# Substitutions in an antibody Fv modelled against UPF0251 protein FF125_09160

The target, FF125_09160 from Bacteroidota (possibly one domain of it): MARPEKNRKILQPPIMKGFKPYGIPRCKLKTVQLTLEEYESIRLVNYKMLQQKEAAVLMEISRPTLTRIYNKALKTITKAFVEGKAIEIEGGNYELDKEWYRCKNCNNLVEGEKDKVMCTSKDKFCSREHKI

The starting Fv: VH: QVQLTESGPGLVAPSQSLSITCTVSGFSNAKQEPHWVRQPPGKGLEWLVVIELFVEEEYNSALKSRLSISKDNSKSQVFLKMNSLQTDDTAMYYCAREAKLMYWGQGTTLTVSS VL: DIELTQSPATLSVTPGDSVSLSCRASQSVGYDLHWYQQKSHESPRLLIKYVKFKESGIPSRFSGSGSGTDFTLSINSVETEDFGMYFCQQEGVRGDTFGGGTKLEIK

Folding the sequences together gives this model.
Amino acid sequence: MARPEKNRKILQPPIMKGFKPYGIPRCKLKTVQLTLEEYESIRLVNYKMLQQKEAAVLMEISRPTLTRIYNKALKTITKAFVEGKAIEIEGGNYELDKEWYRCKNCNNLVEGEKDKVMCTSKDKFCSREHKI
Amino acid sequence: QVQLTESGPGLVAPSQSLSITCTVSGFSNAKQEPHWVRQPPGKGLEWLVVIELFVEEEYNSALKSRLSISKDNSKSQVFLKMNSLQTDDTAMYYCAREAKLMYWGQGTTLTVSS
Amino acid sequence: DIELTQSPATLSVTPGDSVSLSCRASQSVGYDLHWYQQKSHESPRLLIKYVKFKESGIPSRFSGSGSGTDFTLSINSVETEDFGMYFCQQEGVRGDTFGGGTKLEIK
Repeated sequence: MARPEKNRKILQPPIMKGFKPYGIPRCKLKTVQLTLEEYESIRLVNYKMLQQKEAAVLMEISRPTLTRIYNKALKTITKAFVEGKAIEIEGGNYELDKEWYRCKNCNNLVEGEKDKVMCTSKDKFCSREHKI
Repeated sequence: QVQLTESGPGLVAPSQSLSITCTVSGFSNAKQEPHWVRQPPGKGLEWLVVIELFVEEEYNSALKSRLSISKDNSKSQVFLKMNSLQTDDTAMYYCAREAKLMYWGQGTTLTVSS
Repeated sequence: DIELTQSPATLSVTPGDSVSLSCRASQSVGYDLHWYQQKSHESPRLLIKYVKFKESGIPSRFSGSGSGTDFTLSINSVETEDFGMYFCQQEGVRGDTFGGGTKLEIK
């Protein structure tokens, strides 16, 4: 009998749903899946340059669990990069504390329904048309 | 040990340009994101600019038209230039690397006065 | 552009007191907020990154909390070496912002 997986806290969702390699015909394009918690582990450790133990604290998981997620994320990204595969960022065992939106005009992330973020592409506040 | 040392002209007349240099020792200039921050006498910190890896530089929006930043990795140096100096540009100018982490220089004072 | 408002502007205390310093952002910054200490005639020193992770060598009496728009730096049992300026800083994709600072001074 499988044990329930613990949900991993995601502090900030990705601004896009994935990546496609340039120069590969669509009919030959294969895809790898990167889960939301795998994406978050890379964002915290490599982009924010946190130690794995610090990232684990923010994601509300153990450091060994973070290490397994992180190593799998690296392997998945590397496979896509080397083999010319698309990355789809979807799924996983995660939770978001807040509602998130993506501005259609500048791709800024907007946290919650009442946050007012000035759009970098328009002279107005960011759109909330794309709920994440 | 990482060390950052600023050098600049000290005293400059209004309307002239500032050029200050941050010299880095300890490790690679090419792998770091240098920042410049200033502090007017008795006042708080004002972030000016960063050279980011892999993307364009980001500037303080209020000062963008007067600022430029560049680096020379072979000399381990980062340069800040500011045009059209005024007396309210008088401040301590710091270079910092990974400012949210730990490395700051000792600062260099700029006085803009007739 | 994100504004950070620190309060109080000045906080006068006796060594041994416990204090809380406030930083509020004009819009959500998530956890991308850092705290710096600046003593008289010194460069700023990073105390806490990402709200709550103390840098190496920072005493246990320092702690940070908050998220989104409201953040707090706490100092339990202030020591004489803690007097000086404290700044919050937000980390943004389009650049950084510092708060105006809180001066911690001896009563």

The site combines helical Tyr47, Lys48, Glu54, Val57 and Leu58 with strand residue Glu111 and loop residues including Lys9, Leu11, Met49, Leu50 and Asp97. Target residues have no prefix; H: and L: mark the antibody's heavy and light chains, each numbered sequentially.

All structures and binding outcomes here are computed, not measured. Each variant is compared with the parent sequence, the best design so far, initially one with no reliably modelled binding position.

## L:p.Tyr31Met, L:p.Glu91Trp and L:p.Arg94Tyr

Together these substitutions in CDR-L1 and CDR-L3 are predicted to be damaging. Neither parent nor variant docks convincingly, so contacts cannot explain the loss, and all three are discarded.

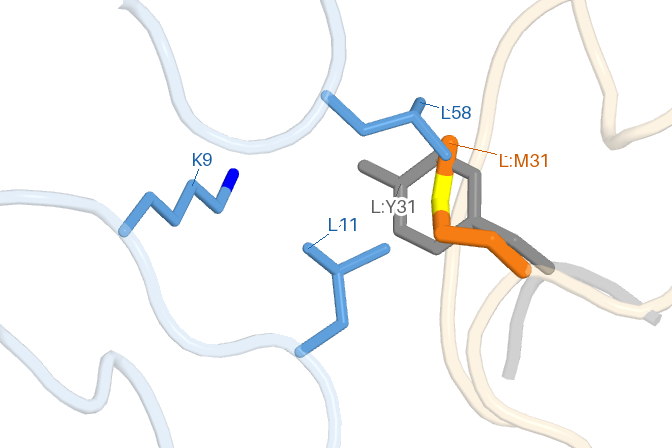
L:p.Tyr31Met with target Lys9, Leu11 and Leu58; close-ups show old side chains gray, new ones orange and target residues blue. Throughout, dashed lines are the polar contacts of just the one model drawn; only those that persist from model to model count as bonds in the text.

## L:p.Lys52Ile

This CDR-L2 substitution is a predicted gain. The Fv now takes a defined position, with L:Ile52 grazing Val57 and Leu58. A branched hydrocarbon plausibly suits these nonpolar helix residues better than a charged lysine. The variant becomes the parent sequence.

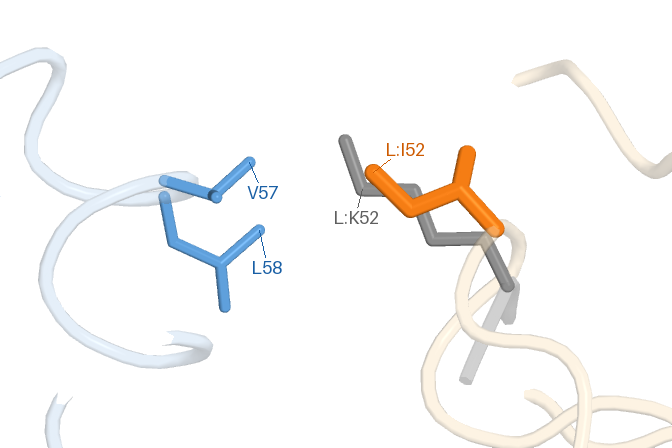
L:p.Lys52Ile with target Val57 and Leu58.

## L:p.Asp32Glu

The result is a large predicted loss. In CDR-L1, L:Asp32 forms a salt bridge with Lys48; with glutamate, the complex has no dependable arrangement. The charge is unchanged, which suggests that the extra methylene is difficult to accommodate. Aspartate stays.

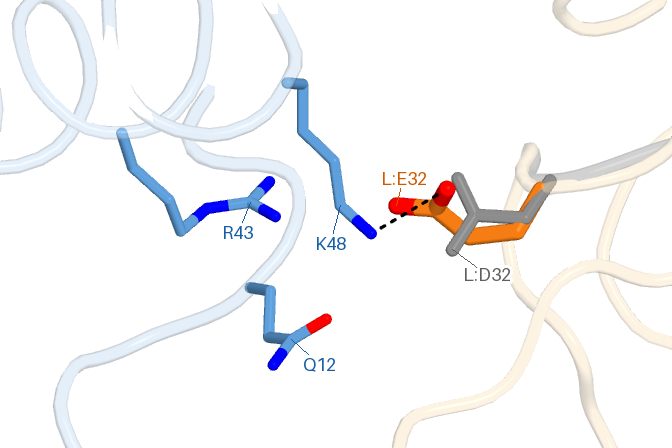
L:p.Asp32Glu with target Gln12, Arg43 and Lys48.

## L:p.Phe53Leu

Leucine at this CDR-L2 position is predicted to be advantageous. It keeps phenylalanine's packing against Glu54, Val57 and Leu58 and adds Leu50, perhaps because it fits the helix surface more closely than a flat ring.

Nearby, L:Tyr50 trades its hydrogen bond to the Lys48 backbone for packing against Leu58. H:Lys100 now bonds to that backbone, and L:Tyr31 to Asp97. The substitution is carried forward.

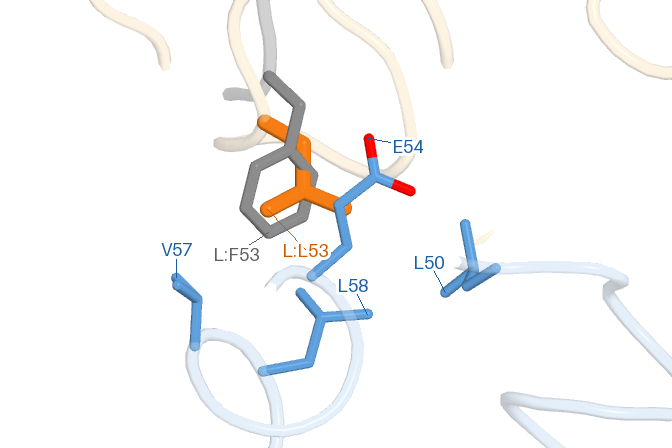
L:p.Phe53Leu with target Leu50, Glu54, Val57 and Leu58.

## L:p.Gly30Tyr

This CDR-L1 substitution is predicted to be tolerated, without benefit. Glycine only brushes Glu111, whereas tyrosine lies against Gln12, Trp100 and Leu109 and hydrogen-bonds to the Leu109 backbone. However, L:Tyr31 loses its hydrogen bond to Lys9, possibly offsetting the new contacts. Glycine is retained.

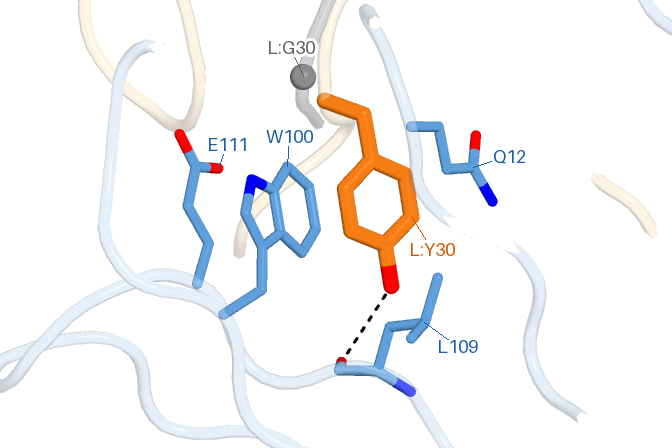
L:p.Gly30Tyr with target Gln12, Trp100, Leu109 and Glu111.

## H:p.Glu33His

Histidine here in CDR-H1 is predicted to be helpful. Neither residue touches the target consistently, so contacts do not account for the gain. Removing a negative charge might act indirectly. Histidine joins the parent sequence.

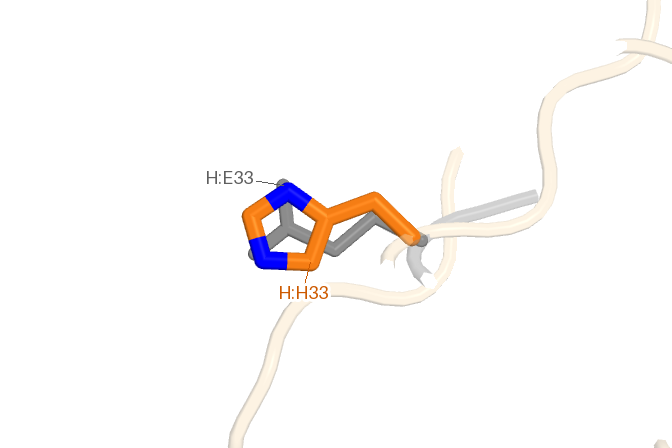
H:p.Glu33His, with no target residue close enough to draw.

## H:p.Val55Gly, H:p.Glu58Tyr and H:p.Ala99Arg

The combination brings a predicted gain. The two CDR-H2 positions make no lasting target contact before or after. In CDR-H3, arginine reaches where alanine did not, packing against Tyr47 and hydrogen-bonding to its side chain and backbone, while H:Lys100 loses its bond to the Lys48 backbone.

Arginine's length and hydrogen-bond donors suit such a contact, but its contribution is not isolated. All three substitutions are kept.

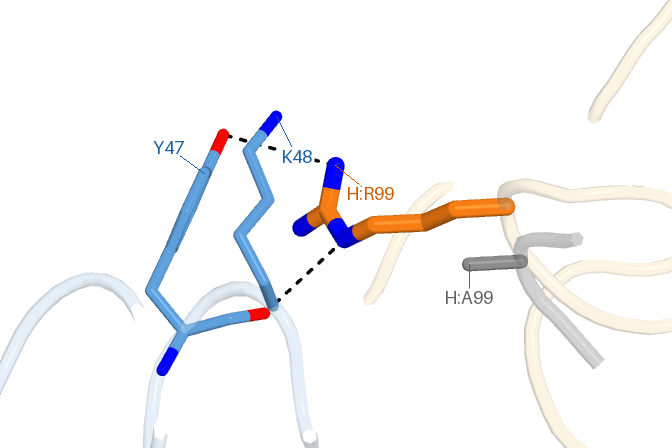
H:p.Ala99Arg with target Tyr47 and Lys48.

## H:p.Lys100Pro

Proline in CDR-H3 is predicted to be harmless. Lysine's light contact with Lys48 and Met49 disappears, as do all of H:Arg99's interactions with Tyr47, while H:His33 gains packing against Met49. Either this compensates, or the arginine contacts matter less than they appear to. The parent sequence stands.

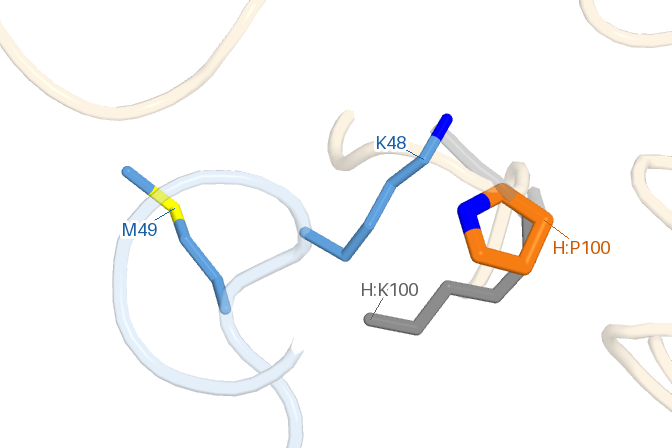
H:p.Lys100Pro with target Lys48 and Met49.

## H:p.Lys100Pro, L:p.Gly30Tyr and L:p.Asp96Arg

This set is predicted to be neutral. H:Pro100 again gives up lysine's faint contacts, and L:Tyr30 rests against Gln12 and Trp100. Position L:96 in CDR-L3 stays off the target with either charge. Hydrogen bonds from H:Arg99 to the Tyr47 side chain and from L:Tyr31 to Lys9 are lost. None of the three is adopted.

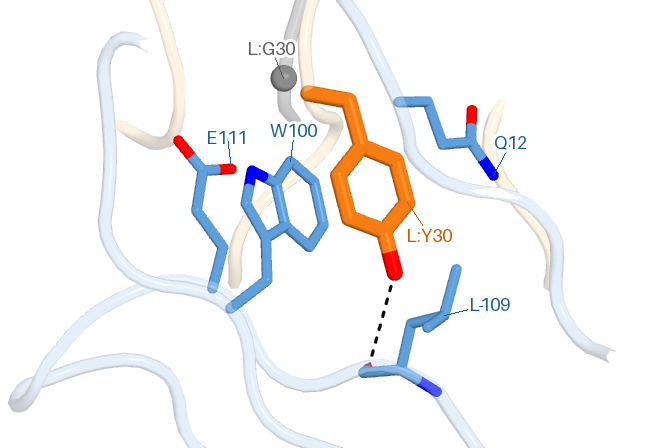
L:p.Gly30Tyr with target Gln12, Trp100, Leu109 and Glu111.

## H:p.Gln32Asp

Aspartate in CDR-H1 leaves predicted binding about the same. Glutamine packs against Met49, and the shorter, charged residue loses that contact, which therefore seems to contribute little. Glutamine remains.

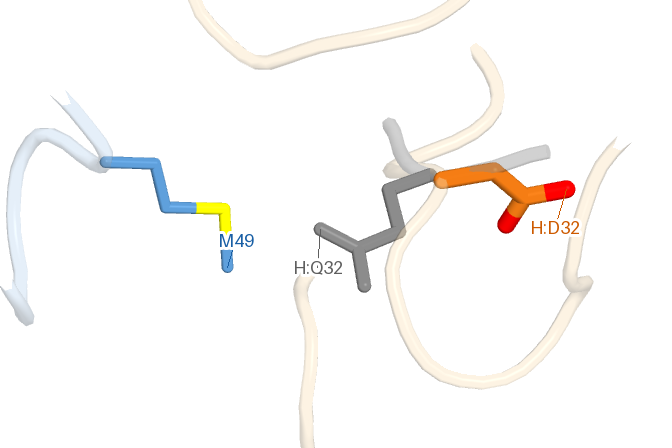
H:p.Gln32Asp with target Met49.

## H:p.Lys31Asp

This charge reversal in CDR-H1 is predicted to be tolerated. Neither side chain engages the target steadily, which may explain the indifference. H:Lys100 regains its hydrogen bond to the Lys48 backbone without evident benefit, and the parent sequence is unchanged.

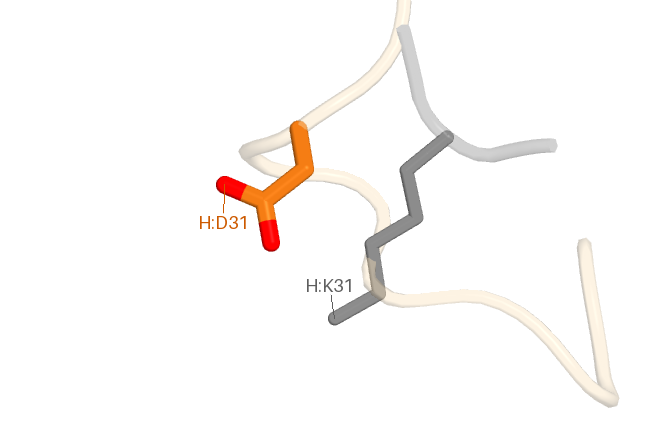
H:p.Lys31Asp, with the old binder overlaid on the new pose and no target residue close enough to draw.

## L:p.Gly30Tyr, L:p.Gly92Phe and L:p.Arg94Pro

These three together are predicted to be harmful. L:Tyr30 again meets Gln12 and Trp100. In CDR-L3, L:Phe92 skims Gln12 where glycine made no steady contact, and position L:94 stays clear of the target. L:Ser28 loses its packing against Glu111 and its backbone hydrogen bond to Asp115. H:Arg99 loses its bond to the Tyr47 side chain and sits near the similarly charged Lys48.

Since L:Tyr30 was tolerated alone, the CDR-L3 substitutions or the combination may be responsible, perhaps by reshaping the loop. The variant is dropped.

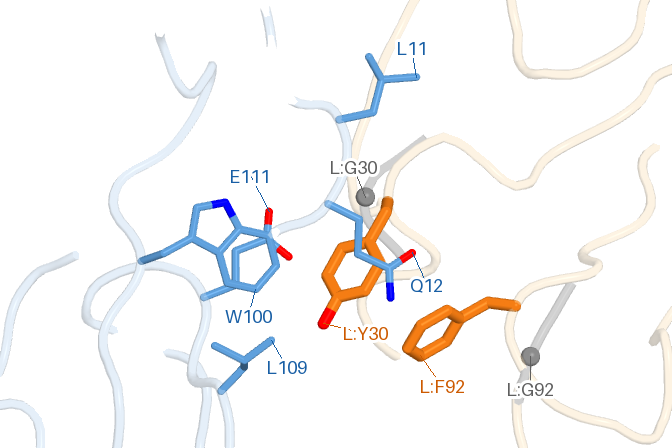
L:p.Gly30Tyr and L:p.Gly92Phe with target Leu11, Gln12, Trp100, Leu109 and Glu111.

## L:p.Tyr31Phe

Removing this CDR-L1 hydroxyl is predicted to be harmless. Hydrogen bonds to Lys9 and Asp97 go, but the ring still packs against Lys9 and Leu11. L:Gln27 picks up contact with Val117, and L:Arg94 with Thr120. The hydroxyl appears dispensable, although these additions may compensate. Tyrosine stays.

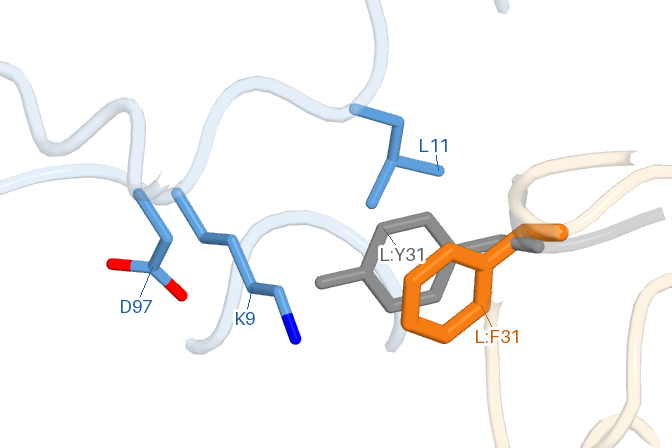
L:p.Tyr31Phe with target Lys9, Leu11 and Asp97.

## H:p.Gln32Asn

The shorter amide gives neither a predicted gain nor a loss. Packing against Met49 dwindles to a graze, and H:Arg99 loses its hydrogen bond to the Tyr47 side chain. As with aspartate, the position appears permissive. Glutamine is kept.

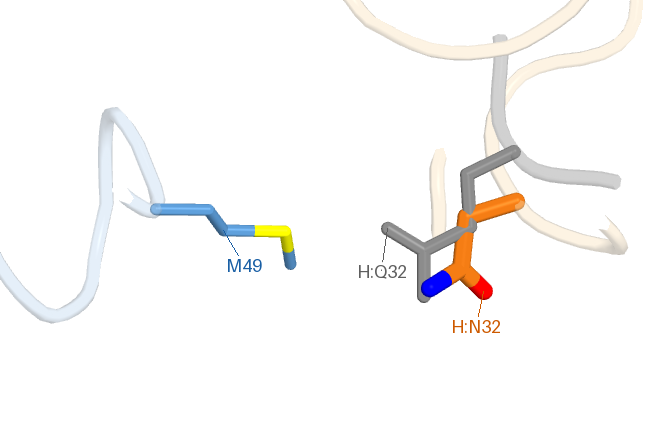
H:p.Gln32Asn with target Met49.

## The resulting design

The best design carries L:p.Lys52Ile, L:p.Phe53Leu, H:p.Glu33His, H:p.Val55Gly, H:p.Glu58Tyr and H:p.Ala99Arg. It represents a large predicted gain over the start, with a moderately confident interface.

Its sequence: VH: QVQLTESGPGLVAPSQSLSITCTVSGFSNAKQHPHWVRQPPGKGLEWLVVIELFGEEYYNSALKSRLSISKDNSKSQVFLKMNSLQTDDTAMYYCARERKLMYWGQGTTLTVSS VL: DIELTQSPATLSVTPGDSVSLSCRASQSVGYDLHWYQQKSHESPRLLIKYVILKESGIPSRFSGSGSGTDFTLSINSVETEDFGMYFCQQEGVRGDTFGGGTKLEIK

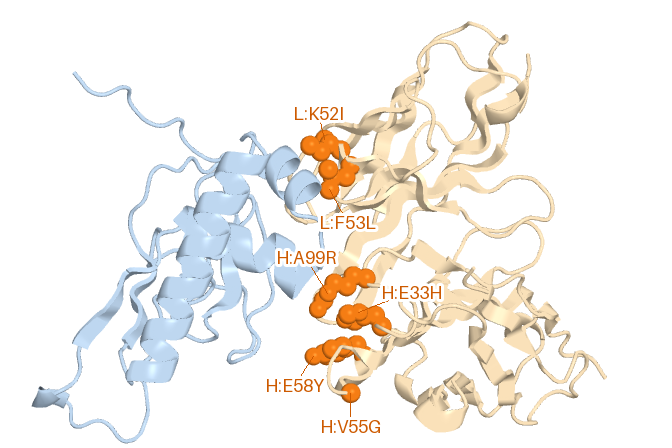
The final complex, with the target pale blue, the binder pale orange and side chains that differ from the start as orange spheres.

## What the predictions favor against this target

The light chain carries most of the modelled interface. The predictions favor aliphatic side chains at L:52 and L:53, which join L:Tyr50 in covering the nonpolar patch of Leu50, Val57 and Leu58. Complementary charges border it: L:Asp32 and L:Glu91 pair with Lys48, and framework L:Lys49 pairs with Glu54.

Either tyrosine or phenylalanine serves at L:31 against Lys9 and Leu11, while L:Ser28 hydrogen-bonds to Glu111 and Asp115. On the heavy chain, histidine is favored over glutamate at H:33 for unclear reasons. H:Arg99 reaches Tyr47 and H:Gln32 reaches Met49, but both contacts can be lost without predicted harm.

The predictions argue most strongly against lengthening L:Asp32 to glutamate. They also disfavor lysine at L:52 and both combinations that put a bulky aromatic residue at L:91 or L:92 while replacing L:Arg94. Extra contact alone, as with L:Tyr30, brings no predicted advantage.